Scientist: A methionine on a strand of our target, a Streptomycetaceae thioredoxin, offers both its backbone and its greasy side chain to a 70-residue minibinder.

The target sequence is: MGGGAPPGHPECAGSPRCSTARHYPRRTERHMATVELTKENFDEVVAGDGLTVIDFWAAWCGPCRQFAPTFERVSEATPDVVFAKVDTEAQPELAAAFSISSIPTIMLVRDNVMVYAQPGALRETDLVDLIDQAQGLDMDEVKRKVAEAQAEQAQGAAPSPNGEGPAES

The starting binder is: QKRPKYYLFVLIFPDHLPFVILIKNDPDLSVEEIFEEAEKRIRRIAKEFGLDFDELFEQFYRQFEKIFLQ

The two are predicted to dock like this:
Amino acid sequence: MGGGAPPGHPECAGSPRCSTARHYPRRTERHMATVELTKENFDEVVAGDGLTVIDFWAAWCGPCRQFAPTFERVSEATPDVVFAKVDTEAQPELAAAFSISSIPTIMLVRDNVMVYAQPGALRETDLVDLIDQAQGLDMDEVKRKVAEAQAEQAQGAAPSPNGEGPAES
Amino acid sequence: QKRPKYYLFVLIFPDHLPFVILIKNDPDLSVEEIFEEAEKRIRRIAKEFGLDFDELFEQFYRQFEKIFLQ
């Protein structure tokens, strides 16, 4: 592998073309920019300040298999976003926790907020547009609205030290 | 000063992550069309997660009023 390429490749020193022949395109087994999401790694994969796109699928699902190449292509084009897949046959508890009732289902999660969840595969352009929307969110605004809504709901469940609560009907 | 790129509505419910509905602020989209699209998504969420549509819709409507009716 060093600078001394085999004698059959005199231009290999300093040329990227020499490197491409080594693994000639069986990268499909390992090149996927996607992560298998499991109950064990869920918090680690979706944690942080980034966006995670999740594809819920199963091997018996024809439309899921048809969507998989699109999901992979977008993942390769979008390295700053985590793309994760949940095999619903292997991860029934995770699928149940998200109330998955049909597949494929696409979810986008950012900062522990579901910013999209719908059954059905997406066209590549629609998936790209959706990701762009999710990355453009003002998450400080989202978090404020979530906290406000949670405070309003909690007013009925527990007494507030400050009286009636943040909002009245 | 500028209108937002998206209208943002948050839905919360027990034992689930908070959910956001985003509707692009297309200048050709009427307020009625925004309302109808949001209602459609809320109905889908309620069905998908087995949740009470009326409770989610009330959360949405309070936010809708603040944006468009006040």

Colleague: That is target Met114, which forms backbone hydrogen bonds with binder Pro18 and Val20. The binder's first strand lies against a nearby target helix. All structures and binding changes here are computed by a model, not measured.

Scientist: What does Val20→Thr/Lys66→Ser do to the binder?

Colleague: It is expected to reduce affinity. On the second strand, Thr20 gains a hydrogen bond to target Val115's backbone but loses valine's packing against Val113. On the second helix, Ser66 gives up the salt bridge to target Glu148. Either loss could be responsible.

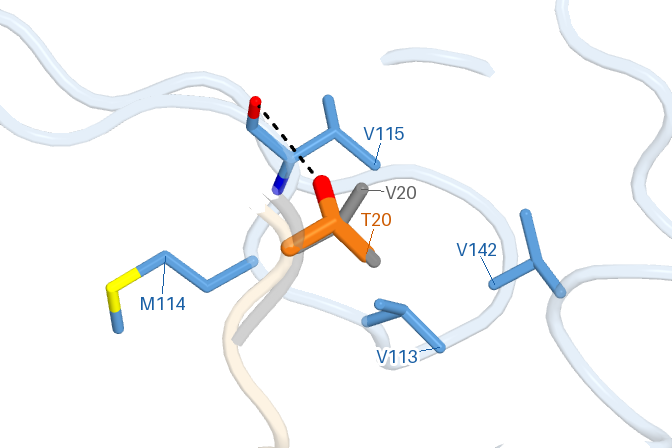
Val20→Thr near target Val113, Met114 and Val115, with the old side chain gray, the new one orange and target residues blue. Dashes in these pictures mark polar contacts in a single prediction; a bond that most other predictions lack is treated as absent in the text.

Scientist: And His16→Gln/Phe19→Tyr?

Colleague: A large predicted gain makes this the best design so far. Loop residue His16 only grazes target Ser99, whereas Gln16 hydrogen-bonds to Ala97's backbone. Tyr19 keeps the ring's packing against target Met114, Tyr116 and Ala117 and adds a hydrogen bond to Ala117's backbone. Satisfying exposed backbone groups probably helps, though neither swap is isolated.

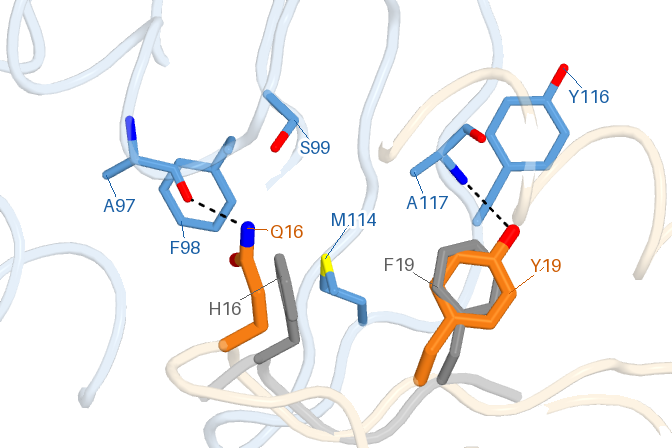
His16→Gln/Phe19→Tyr with target Ala97, Met114, Tyr116 and Ala117.

Scientist: Building on that, what about Val20→Tyr?

Colleague: The predicted loss is large. Valine sits against target Val113 while its backbone pairs with Met114. The variant cannot be placed reliably, so crowding by the larger ring is only an inference.

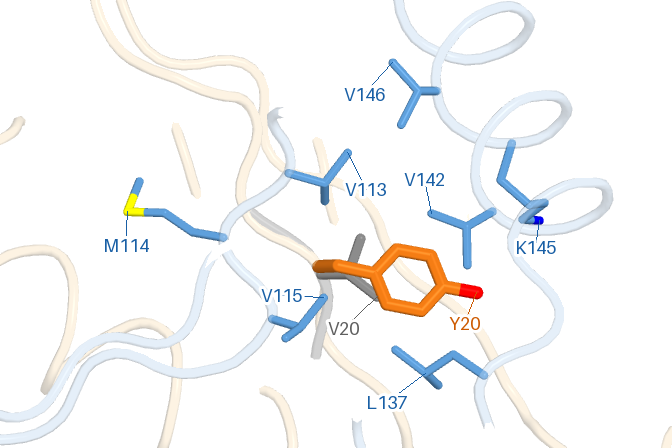
Val20→Tyr among target Val113, Met114, Val115 and Val142.

Scientist: How does Arg62→Met fare?

Colleague: Predicted affinity holds steady, and the swap is not kept. On the second helix, arginine forms a salt bridge with target Glu152 and a hydrogen bond with Gln153. Methionine merely brushes Glu152, so those bonds seem dispensable.

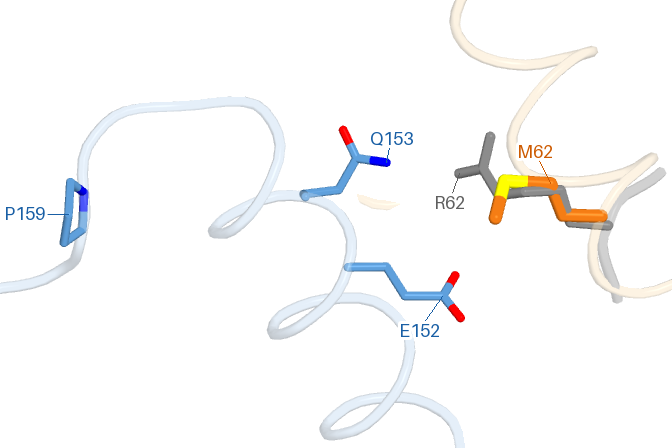
Arg62→Met beside target Glu152 and Gln153.

Scientist: What about Glu48→Gly?

Colleague: No real change is expected, so glutamate stays. This first-helix position trades packing against target Pro119 for a hydrogen bond from its backbone to Ser101, perhaps an even exchange.

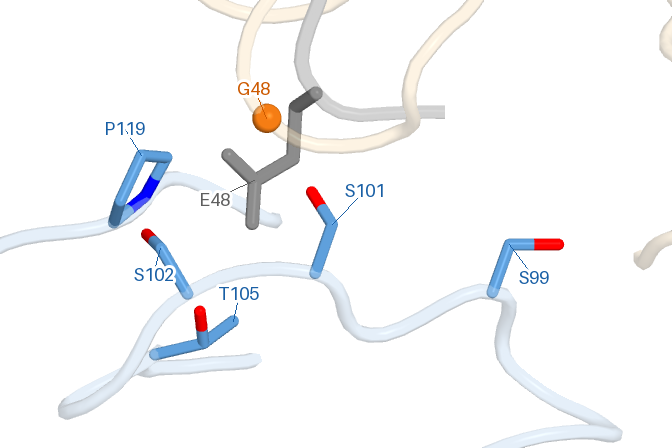
Glu48→Gly near target Ser101 and Pro119.

Scientist: And Ile12→Ala/Leu17→Glu/Arg62→His/Glu65→Tyr?

Colleague: That is expected to reduce affinity sharply, and no trustworthy structure emerges. Beforehand, binder Ile12 rests on target Ala149, Gln150 and Gln153, and binder Leu17 on Val109, Asn112 and Met114. Shrinking one loop residue and charging the other plausibly hurts most, since Arg62 seems replaceable and Glu65 has no lasting contact, but the swaps cannot be separated.

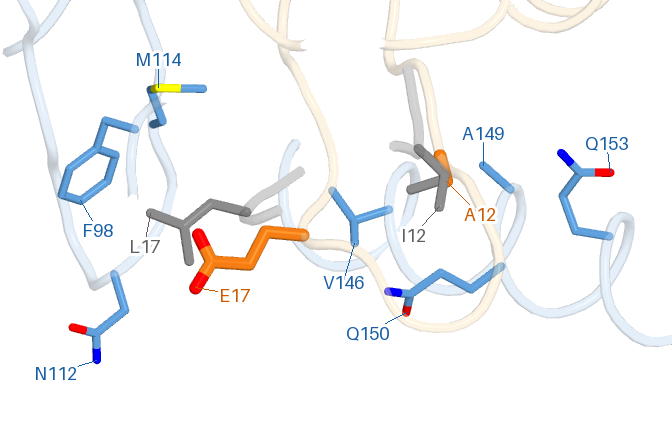
Ile12→Ala/Leu17→Glu with target Asn112, Met114, Ala149 and Gln153.

Scientist: What comes of Glu58→Arg/Glu65→Arg?

Colleague: The prediction stays level, and neither is retained. Both second-helix positions lack a stable target partner with either charge.

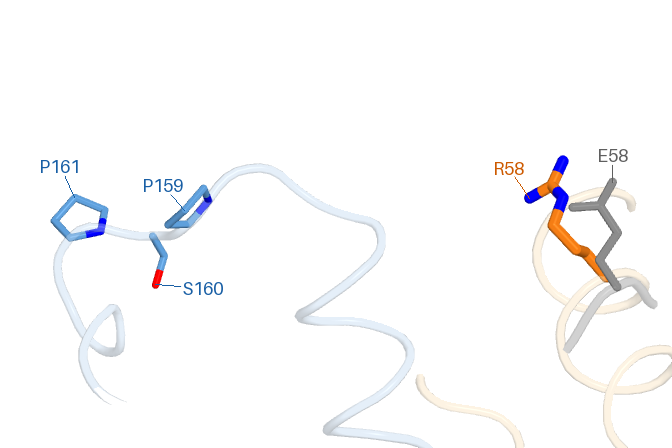
Glu58→Arg with target Pro159, Ser160 and Pro161.

Scientist: And Leu22→Ile?

Colleague: This is expected to enhance affinity and joins the best design so far. On the second strand, leucine touches only target Leu137, while isoleucine also reaches Val115 and Gln133. Branching nearer the backbone suits strands and apparently fits this patch better.

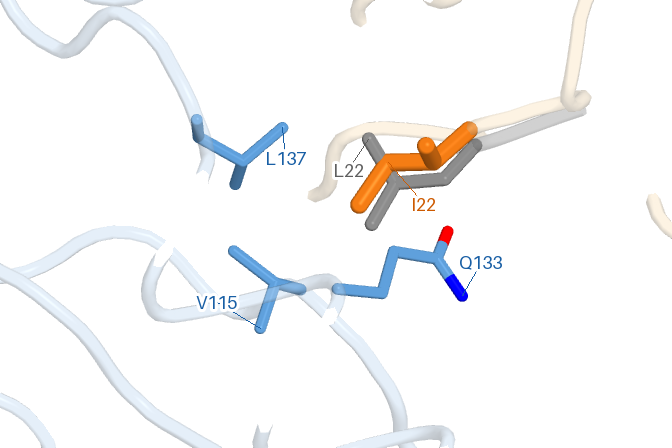
Leu22→Ile beside target Val115, Gln133 and Leu137.

Scientist: What does Lys66→Arg do?

Colleague: It leaves predicted affinity about the same, so lysine stays. Lysine pairs with target Glu148 and Glu152, arginine only with Glu152. One salt bridge may suffice.

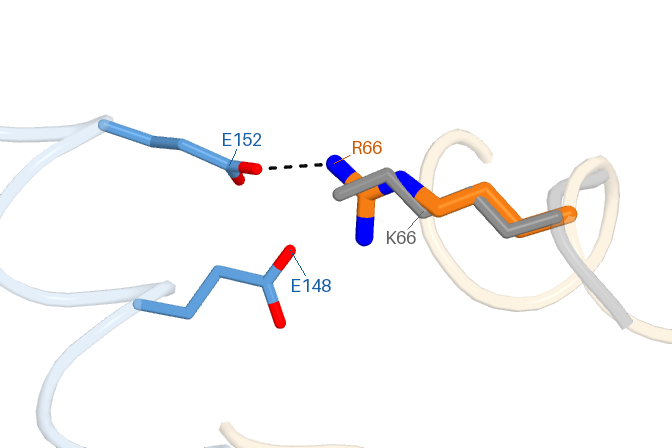
Lys66→Arg with target Glu148 and Glu152.

Scientist: How about Leu17→Gln/Glu55→Ala?

Colleague: A large loss is predicted. Gln17 hydrogen-bonds to target Asn112 but loses leucine's contacts with Val109 and Met114. Binder position 55 has no persistent contact either way, so the likelier cause is a polar amide replacing hydrophobic packing.

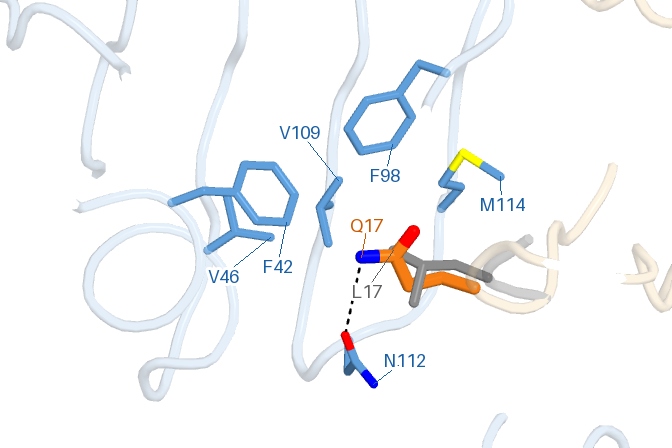
Leu17→Gln near target Val109, Asn112 and Met114.

Scientist: And Gln1→Pro?

Colleague: It is predicted to be neutral and is set aside. Neither residue at the binder's tip engages the target.

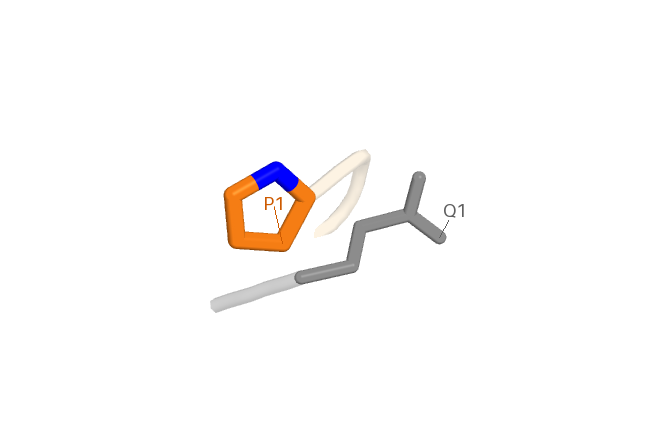
Gln1→Pro, with no target residue close enough to draw.

Scientist: What about Val10→Phe/Phe13→Leu/Gln16→Leu/Leu17→Ile?

Colleague: Together they are expected to reduce affinity greatly. On the first strand, Phe10 keeps target Lys145 and Val146 but exchanges Ala149 for Val142. In the loop, Leu13 loses target Met114 and Ile17 hardly reaches it. Leu16 drops the hydrogen bond to target Ala97, though its backbone bonds to Gln150. A looser hold around the methionine may explain the result.

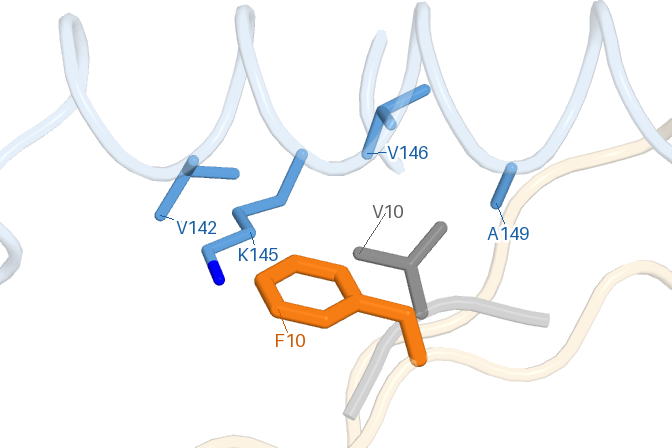
Val10→Phe against target Val142, Lys145, Val146 and Ala149.

Scientist: And Ile12→Met/Tyr19→Trp/Ile22→Leu/Gln59→Arg?

Colleague: That brings a steep predicted loss. Met12 loses isoleucine's seat on the target helix, and Trp19 loses target Tyr116 and the Ala117 hydrogen bond. Leu22 retreats to target Leu137 alone, while Arg59, on the second helix, only skims glutamine's partner, Gln153. The damage is probably shared.

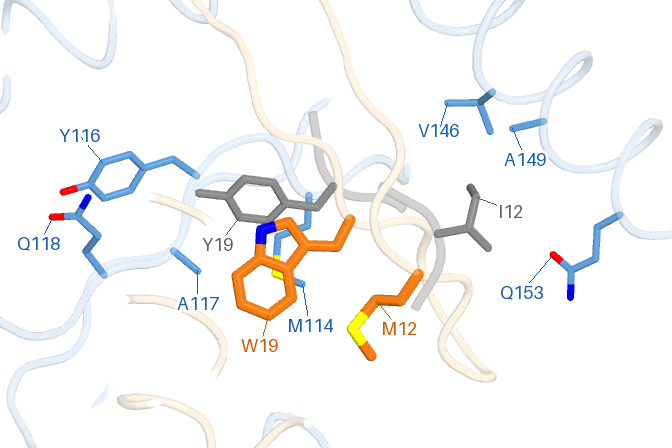
Ile12→Met/Tyr19→Trp with target Tyr116, Ala117, Ala149 and Gln153.

Scientist: How does Pro18→Leu/Tyr19→Phe/Phe49→Ile/Gln59→Leu fare?

Colleague: Predicted affinity falls heavily, and the new contacts are too uncertain to read. The swaps remove the rigid proline paired with target Met114, the tyrosine hydroxyl, the first-helix ring against target Phe98, Met114 and Ala117, and the glutamine against Gln153. Any of these could matter.

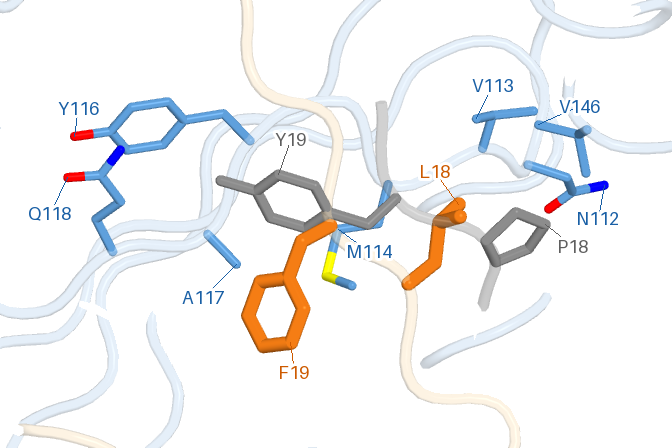
Pro18→Leu/Tyr19→Phe near target Met114, Tyr116, Ala117 and Val146.

Scientist: What of Tyr61→Lys/Lys66→Arg?

Colleague: Essentially no change is predicted, and neither carries forward. Binder position 61 makes no sustained contact before or after, and here Arg66 preserves both salt bridges to target Glu148 and Glu152.

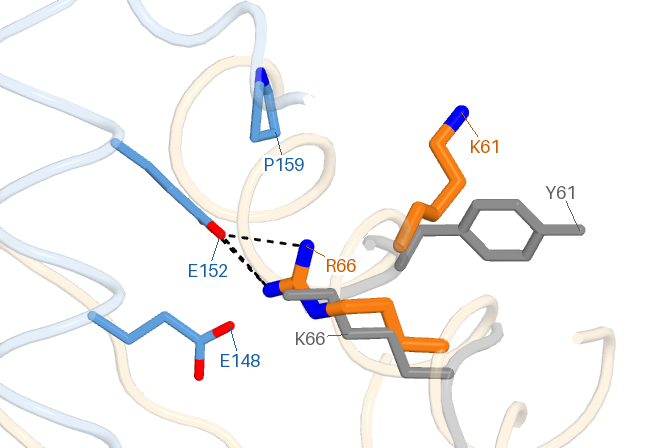
Tyr61→Lys/Lys66→Arg with target Glu148, Glu152 and Pro159.

Scientist: And Gln59→Tyr/Lys66→His?

Colleague: This pair is expected to reduce affinity substantially. Tyr59 leaves target Gln153, and histidine, mostly uncharged, loses both salt bridges. Elsewhere, binder Phe13, Gln16 and Phe49 lose target Met114, Ala97 and Ala117 respectively, suggesting that the whole binder shifts.

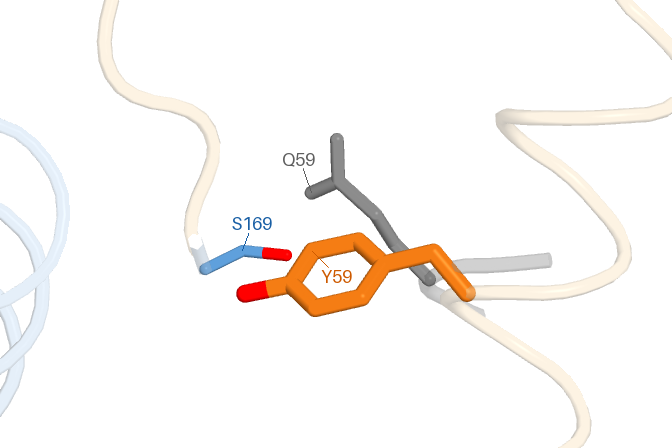
Gln59→Tyr with target Ser169, the old binder laid onto the new pose.

Scientist: What about Lys5→Pro/Val10→Ile/Glu48→Asn/Lys66→Arg?

Colleague: That gives a predicted gain, and all four are kept. Loop position 5 still has no steady partner. Ile10 meets the same target residues as valine, Lys145, Val146 and Ala149, perhaps more snugly. Asn48 exchanges glutamate's hydrogen bond to target Ser101 for packing against Pro119. Arg66, neutral on its own, bridges only to target Glu152. The contacts do not clearly explain the gain.

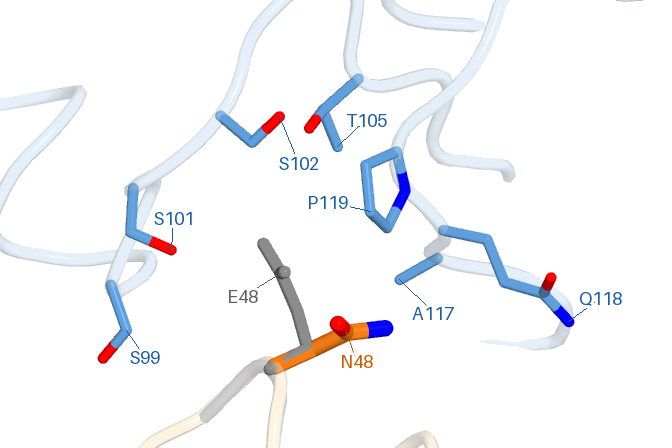
Glu48→Asn near target Ser101 and Pro119.

Scientist: Which design is best overall?

Colleague: That variant, with a large predicted gain over the start. It carries Lys5→Pro/Val10→Ile/His16→Gln/Phe19→Tyr/Leu22→Ile/Glu48→Asn/Lys66→Arg.

Its sequence is: QKRPPYYLFILIFPDQLPYVIIIKNDPDLSVEEIFEEAEKRIRRIAKNFGLDFDELFEQFYRQFERIFLQ

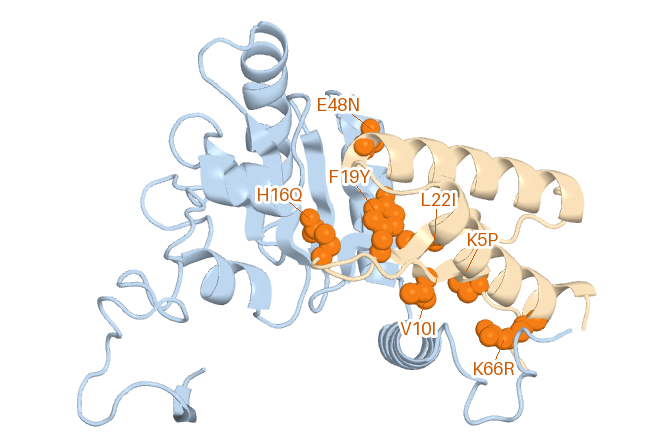
The final complex, with the target pale blue, the binder pale orange and side chains that differ from the start as orange spheres.

Scientist: So what does this target want from a binder?

Colleague: The predictions favor pairing binder Pro18 and Val20 with target Met114's backbone and surrounding its side chain with binder Phe13, Leu17, Tyr19 and Phe49. They favor Gln16 and Tyr19 together, each hydrogen-bonding to target backbone, and isoleucines at 10, 12 and 22 for compact hydrophobic packing. Lysine or arginine at 66 suits the target's glutamates, while binder positions 1, 48, 58, 61, 62 and 65 appear tolerant. They argue against a bulky ring at 20 and, less certainly because the swaps come in groups, against polar residues at 17, replacing Ile12 or Tyr19, and removing the positive charge at 66.